# Side-chain swaps in a minibinder against Transportin-2-like

The target was a Transportin-2-like protein from Percomorphaceae, possibly a single domain of it. All structures and effects on binding described here are a model's best guesses, and none was measured.

Target sequence: MEWQPDEQGLQQVLQLLKDSQSPNTVTQRAVQQKLEQLNQFPDFNNYLIFVLTRLKTEDEPTRSLSGLILKNNVKAHYQNFPPTVADFIKQECLNNIGDPSPLIRATIGDLIRSHSLPCVLVCLRLI

Starting design: SPEQEERIDIYISQIADLVADIRELKRRAKKASGEERRKLEGEAEFLRRMLNKVIRELEEEAEQ

Backbone model:
Amino acid sequence: MEWQPDEQGLQQVLQLLKDSQSPNTVTQRAVQQKLEQLNQFPDFNNYLIFVLTRLKTEDEPTRSLSGLILKNNVKAHYQNFPPTVADFIKQECLNNIGDPSPLIRATIGDLIRSHSLPCVLVCLRLI
Amino acid sequence: SPEQEERIDIYISQIADLVADIRELKRRAKKASGEERRKLEGEAEFLRRMLNKVIRELEEEAEQ
Repeated sequence: MEWQPDEQGLQQVLQLLKDSQSPNTVTQRAVQQKLEQLNQFPDFNNYLIFVLTRLKTEDEPTRSLSGLILKNNVKAHYQNFPPTVADFIKQECLNNIGDPSPLIRATIGDLIRSHSLPCVLVCLRLI
Repeated sequence: SPEQEERIDIYISQIADLVADIRELKRRAKKASGEERRKLEGEAEFLRRMLNKVIRELEEEAEQ
């Protein structure tokens, strides 16, 4: 069975991503503290990829930001991701590499590239 | 090396664009019929062969 978000969890992640785009300094500090907390949970990365690839009606800046945060997490922590999380991210990248939005396509490309080179090759062979 | 990394970025960008173009051609082909449909399907097949070639080139680059 494919991973599915909890709806309340998804709404919390979406609100965090939107607050992250606020110019307000107090909001930015609160967002940073929340991101530091959430980055400790591997399932947070499942939410990030879901927003990027599945919420096609969500505004593109929010979707792209989700991918950027995920890219940073992959660069920093990929070796510690549970196999199920790592596999979901790779599958979503593969399935959505040809997104019709140039911004989302570029974001997914960057995310693929942030993986280790052996992982990139495995992913791209499945296309 | 910085040159290898740049080439890899270009390959990934080419792969992404080819996949997007193939999907659009297939979408248009489903709405078309007769000769137009065959033309669109032929174009998609040509791009699939190019996609496979770019993937092979990336694999070769990565092995260096």

The binder had 64 residues, forming two helices joined by a loop. Below, residues numbered up to 64 are the binder's, and higher numbers are the target's.

On helix 1, Asp9 and Asp17 formed salt bridges with target Arg113 and Arg105. Ile12 packed against Gly109 and Arg113, and Ile15 against Leu124. Ala16, Val19 and Ala20 covered a patch made of Ile97, Gly98 and Arg105, while Arg23 hydrogen-bonded to the backbone of Asn95. On helix 2, Arg48 hydrogen-bonded to the backbone of Ile127, Glu59 paired with Arg125, and Ala62 rested on Leu117 and Leu121.

Each step was made on, and compared with, the working design, meaning the best one up to that point.

## Step 1: Ser13→Met

Ser13→Met, in helix 1, gave a predicted gain. Serine had made no steady contact, whereas methionine reached target Ala106, and binder Ile8 picked up packing against Arg113. The longer, nonpolar side chain probably covered a small hydrophobic spot that serine could not reach. Met13 joined the working design.

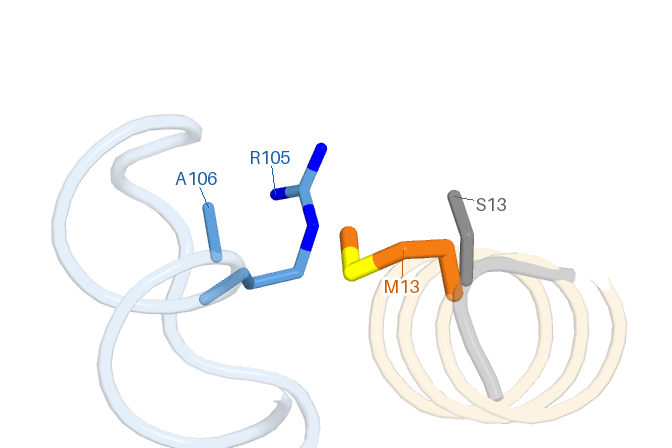
Ser13→Met near target Arg105 and Ala106, with the old side chain in gray, the new one in orange and target residues in blue. The close-ups each come from a single predicted structure, whose polar contacts are dashed; the discussion ignores those that don't recur across predictions.

## Step 2: Arg23→Asn

With Arg23→Asn, farther along helix 1, predicted binding was stronger. The hydrogen bond to the Asn95 backbone disappeared, asparagine only grazed Gly98, and binder Glu5 lost a salt bridge with Arg113. These losses do not explain the gain, though shedding a positive charge may have suited this arginine-rich target surface. The swap was kept.

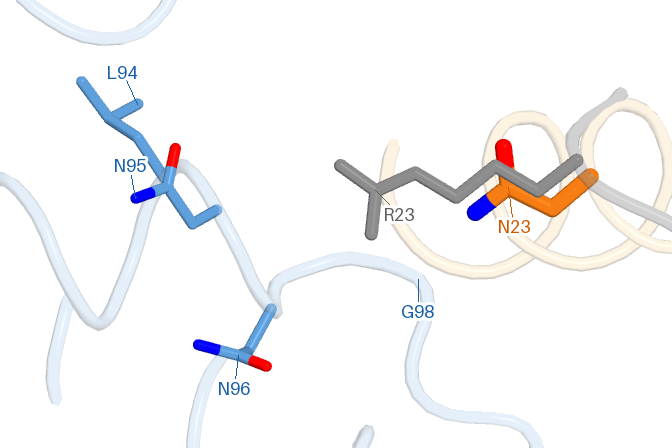
Arg23→Asn beside target Leu94, Asn95, Asn96 and Gly98.

## Step 3: Ser33→Gly

Ser33→Gly left the ranking about the same. Neither residue made steady contact with the target from this position in the connecting loop, so any added flexibility seemed to matter little. Ser33 stayed.

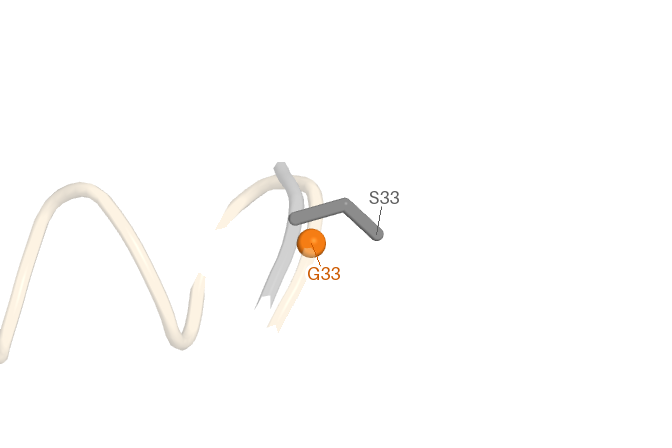
Ser33→Gly, with no target residue close enough to be drawn.

## Step 4: Asp17→Tyr

Asp17→Tyr produced a large predicted loss. From helix 1, aspartate had formed a salt bridge with target Arg105, but with tyrosine the binder could not be placed reliably. Trading a compact negative group for a bulky neutral ring presumably removed an important anchor. The swap was dropped.

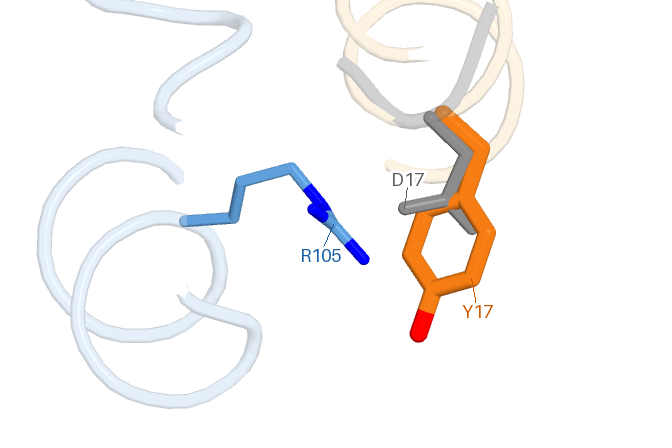
Asp17→Tyr next to target Arg105.

## Step 5: Ile55→Ala/Ala62→Val

The helix 2 pair Ile55→Ala/Ala62→Val ranked lower. Ile55 had brushed target Leu124 and alanine made no steady contact, while Val62 lay on Leu117 and Leu121 as Ala62 had.

Elsewhere, binder Leu58 shifted from Leu121 to Leu124, Ile8 left Leu117, Ala16 lost its packing on Arg105, and Glu5 regained its bridge to Arg113. Shrinking one side chain and enlarging another may have reseated the binder, but neither swap could be blamed alone. Both were discarded.

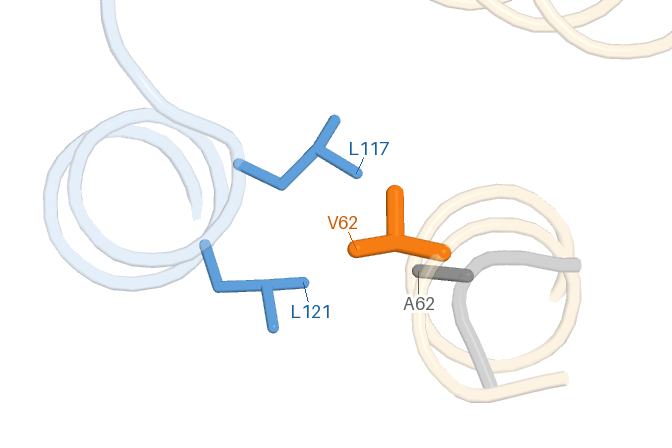
Ala62→Val against target Leu117 and Leu121.

## Step 6: Ala16→Trp

Predicted binding was far weaker with Ala16→Trp. The alanine methyl on helix 1 had fitted against target Ile97 and Arg105, and the tryptophan variant had no dependable pose. Its large ring probably could not fit where the two proteins approached so closely. Ala16 was retained.

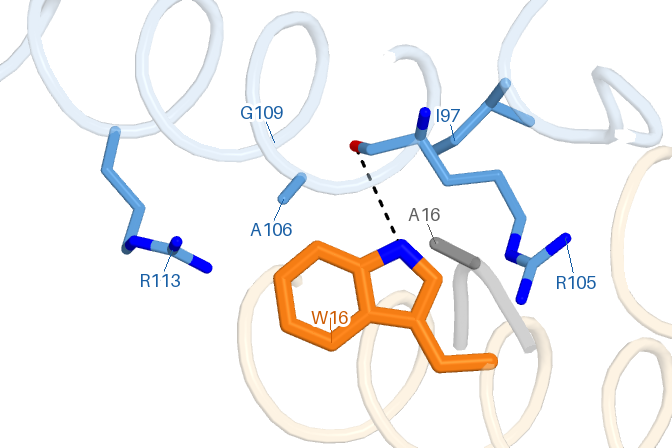
Ala16→Trp among target Ile97, Arg105, Ala106, Gly109 and Arg113.

## Step 7: Leu58→Arg

Leu58→Arg ranked far lower. Leucine, on helix 2, had packed against target Leu121, and with arginine the model found no convincing arrangement of the complex. Pushing a charge into a leucine-rich patch was likely costly, as was giving up the nonpolar contact. The working design kept Leu58.

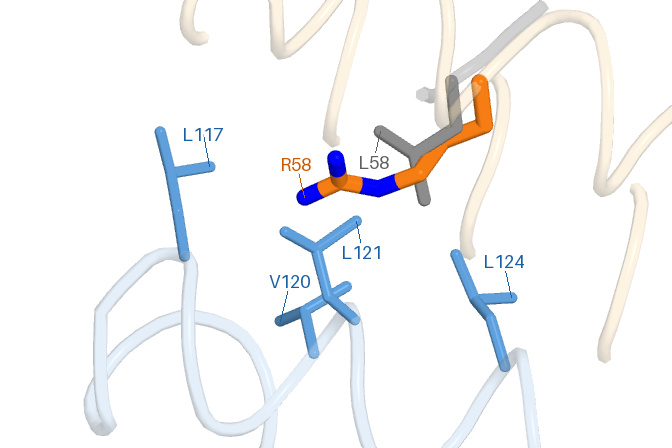
Leu58→Arg facing target Leu117, Val120, Leu121 and Leu124.

## Step 8: Asp17→Glu

Asp17→Glu brought a predicted loss. Glutamate carried the same charge, yet it failed to hold the salt bridge with target Arg105 or any other steady contact. Binder Ile15 gained packing on Leu124 without making up the difference. Together with the tyrosine result, this suggested that the position needed both a negative charge and aspartate's shorter reach. Asp17 remained.

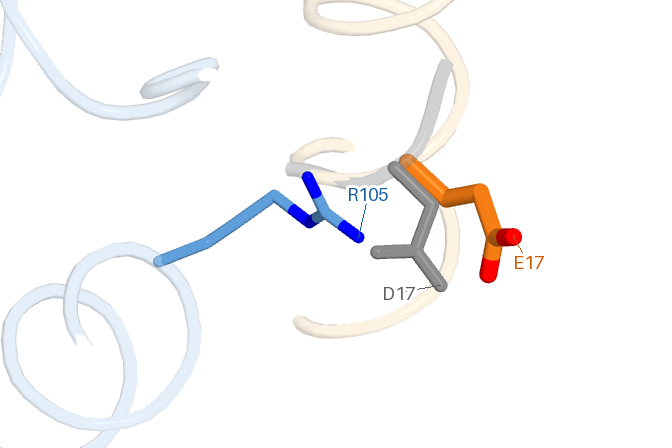
Asp17→Glu alongside target Arg105.

## Step 9: Asp9→Gly

Asp9→Gly, early in helix 1, ranked higher. Aspartate had both packed against and formed a salt bridge with target Arg113, which glycine scarcely touched. However, binder Glu6 took over the bridge, and Ile12 added packing on Ile112. Removing the side chain may have let the helix settle more snugly, outweighing glycine's usual cost to helix stability. Gly9 was carried forward.

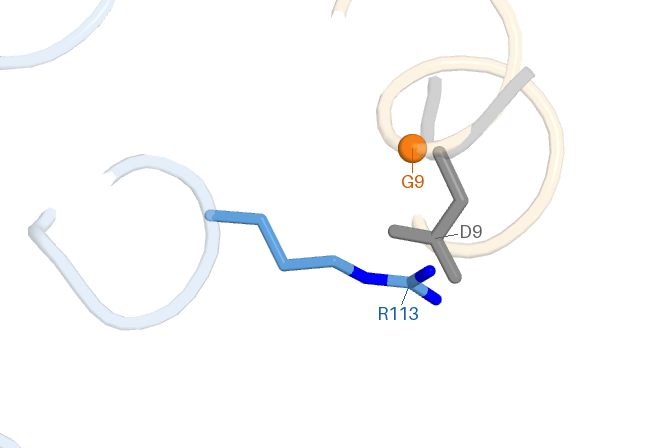
Asp9→Gly near target Arg113.

## Step 10: Glu6→Val/Asp17→Leu

A large predicted loss followed Glu6→Val/Asp17→Leu. These helix 1 acids had paired with target Arg113 and Arg105 respectively, and with nonpolar residues in their place no trustworthy pose emerged. Losing both charge pairs was the likely cause. Since changing Asp17 alone had already been damaging, the importance of Glu6 remained uncertain. Neither swap was kept.

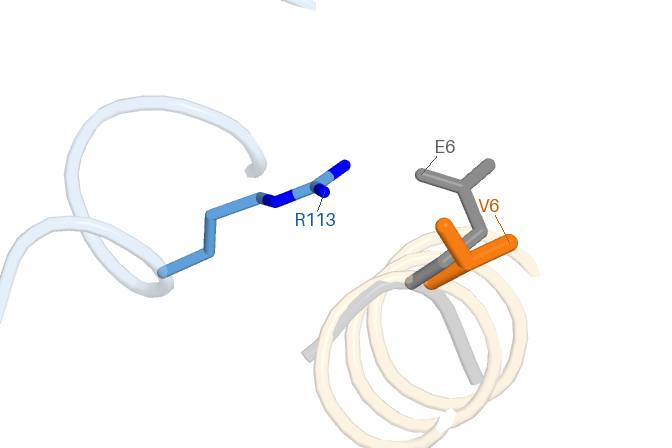
Glu6→Val near target Arg113, with the variant laid onto the earlier design's pose.

## Step 11: Arg48→Lys

Arg48→Lys made no appreciable difference to predicted binding. Lysine hydrogen-bonded from helix 2 to the backbone of target Ile127, just as arginine had. Either long, positive donor appeared adequate, and the working design held on to Arg48.

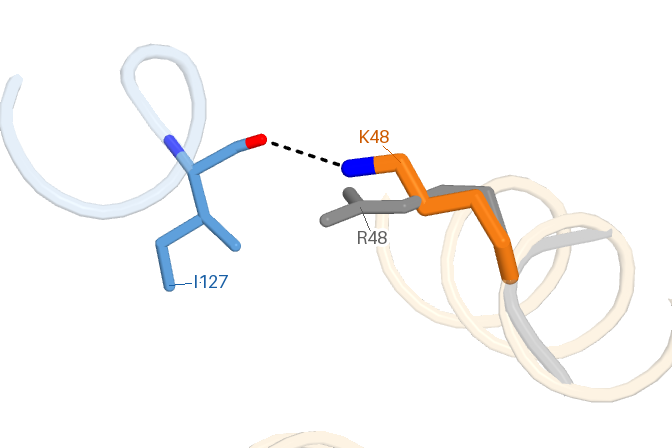
Arg48→Lys beside target Ile127.

## Step 12: Glu43→Lys/Asn52→Asp

Glu43→Lys/Asn52→Asp yielded a predicted gain. Neither helix 2 position had steady contact with the target before or after, so the contacts offer no explanation. Altered charge interactions within the binder were one possibility, and the share due to each swap was unknown. Both entered the working design.

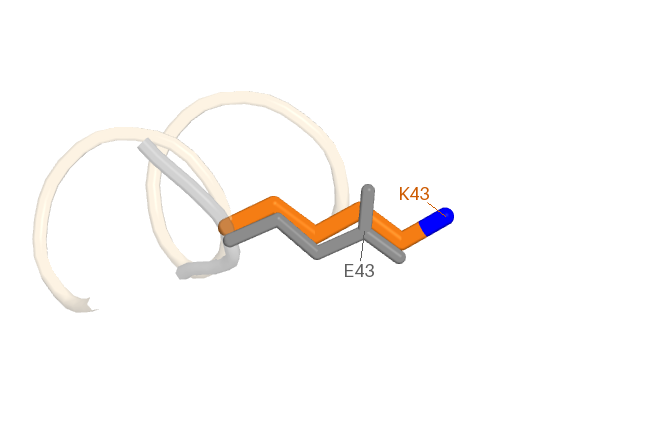
Glu43→Lys, with no target residue near enough to appear.

## Step 13: Ile12→Leu

Ile12→Leu made predicted binding much weaker. From helix 1, isoleucine had packed against target Gly109, Ile112 and Arg113, and leucine kept the latter two but lost Gly109. Binder Ile8 also came off Leu117, and Ala16 off Arg105.

The two side chains are equal in size, but isoleucine branches nearer the backbone. That shape probably fitted the hollow over the target glycine and helped seat the rest of the helix. Ile12 stayed.

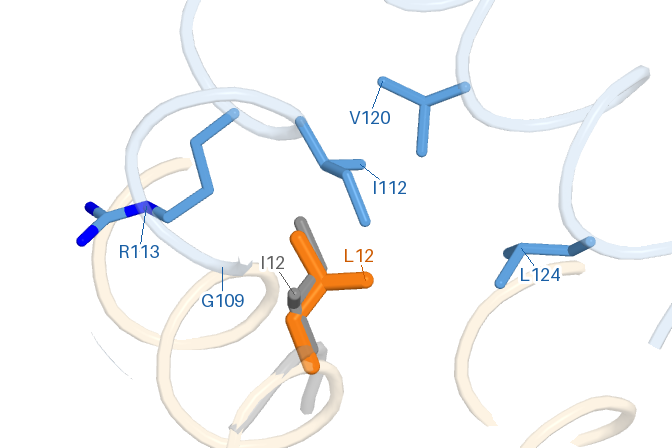
Ile12→Leu amid target Gly109, Ile112, Arg113, Val120 and Leu124.

## Step 14: Glu45→Arg

After Glu45→Arg, the ranking was essentially unchanged. This helix 2 position had no steady target contact with either residue, which probably explains why even a charge reversal was tolerated. The swap was not adopted.

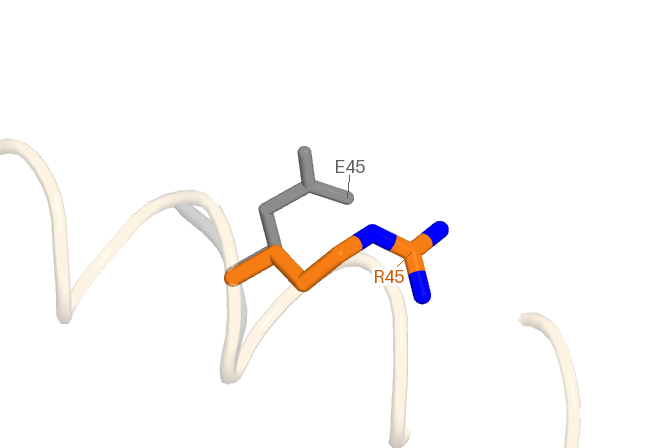
Glu45→Arg, too far from the target for any of its residues to be drawn.

## Step 15: Glu63→Ala

Glu63→Ala was about neutral for predicted binding. Although it sat beside the interface residue Ala62 at the end of helix 2, neither glutamate nor alanine engaged the target steadily. Glu63 was left in place.

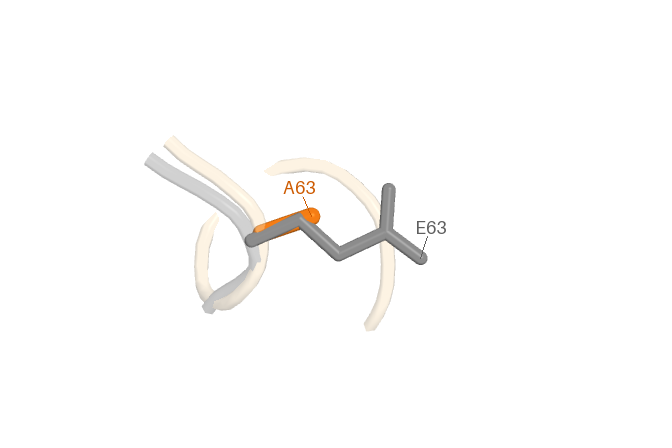
Glu63→Ala, with no target residue within drawing range.

## Step 16: Ala16→Arg

The Ala16→Arg variant ranked much lower. Arginine kept alanine's packing against target Ile97 and Arg105 and also reached Ala106, but it brought a positive charge close to Arg105, and binder Met13 lost its own contact with Ala106. Crowding, as suspected for tryptophan, was probably compounded here by repulsion. The swap was set aside.

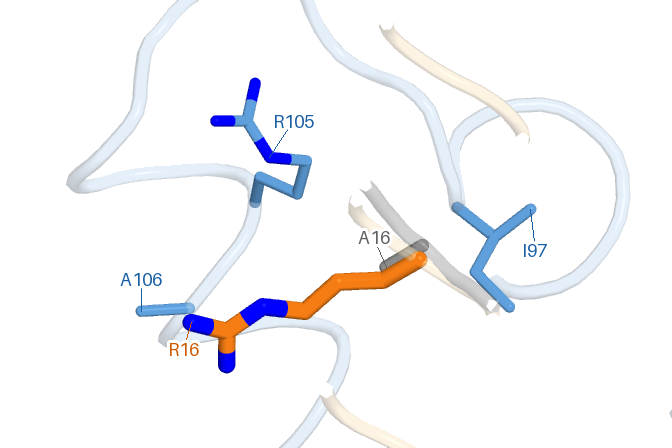
Ala16→Arg against target Ile97, Arg105 and Ala106.

## Step 17: Ala20→Trp

Ala20→Trp resulted in weaker predicted binding. Like alanine, tryptophan packed from helix 1 against target Gly98 and Arg105, and it extended to Pro100 as well. The contacts show no clear cause for the loss, though the ring may have fitted awkwardly against the target's loop. Ala20 was retained.

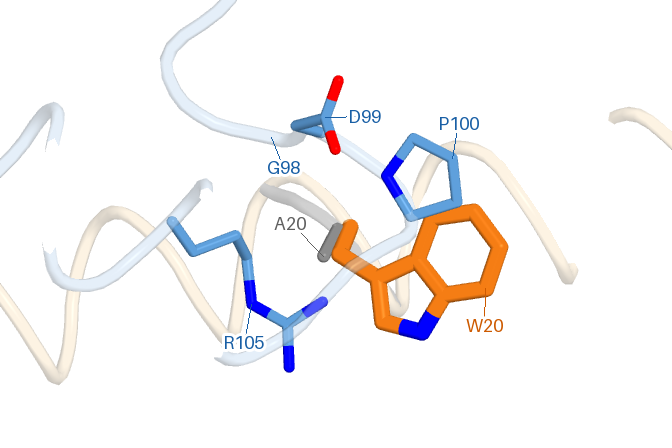
Ala20→Trp by target Gly98, Asp99, Pro100 and Arg105.

## Step 18: Ala16→Pro

Ala16→Pro came out as a predicted loss. Proline still touched target Ile97 and Arg105, but its neighbors rearranged. Binder Ile12 lost Gly109 and gained Val120, while Met13 moved from Ala106 to Gly109 and Arg113.

Proline lacks the backbone hydrogen-bond donor that a helix relies on, so it may have distorted helix 1. Its compact size could explain why it cost less than tryptophan or arginine. The swap was not kept.

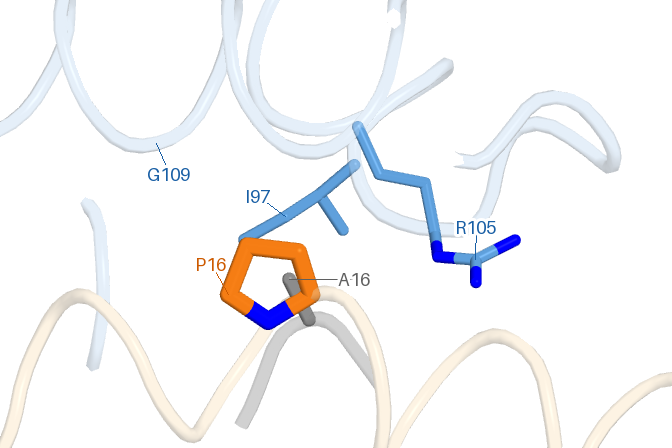
Ala16→Pro near target Ile97, Arg105 and Gly109.

## The final design

The best design overall was the one from step 12, carrying Asp9→Gly/Ser13→Met/Arg23→Asn/Glu43→Lys/Asn52→Asp. It ranked far higher than the starting design, and its interface was predicted with confidence.

Final design: SPEQEERIGIYIMQIADLVADINELKRRAKKASGEERRKLEGKAEFLRRMLDKVIRELEEEAEQ

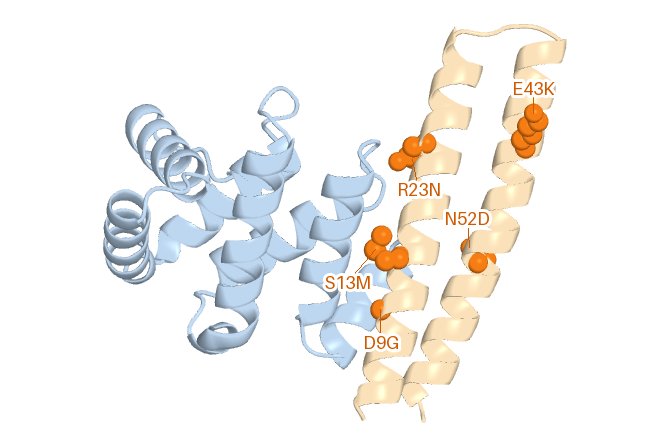
The whole final complex, with the target in pale blue, the binder in pale orange and the side chains that differ from the start as orange spheres.

## What this target wants from a binder

The predictions favor a closely fitted nonpolar face on helix 1: isoleucine at position 12 against target Gly109, Ile112 and Arg113, methionine at 13 reaching Ala106, and alanine at 16 and 20 beside Arg105. Val19 on Ile97 and Gly98, and Ile8 on Leu117, completed this face but were never varied.

On helix 2, they favor nonpolar residues against the target's leucines, with Leu58 finally lying on Leu124 and Ala62 on Leu117 and Leu121. Either arginine or lysine served at position 48 for the Ile127 backbone.

Acids met the target's arginines, and the best supported was Asp17 opposite Arg105, where even glutamate fell short. The pairing of Glu59 with Arg125 went untested. Not every polar contact was worth keeping, since glycine at 9 and asparagine at 23 each gave one up and ranked higher.

The predictions argue against bulk at 16 or 20, positive charge or proline at 16, arginine at 58, and replacing Asp17 or Ile12 even with a close relative. Positions 33, 45 and 63 tolerated the swaps tried. At the interface, shape and well-placed charge appeared to matter more than simply touching more of the target.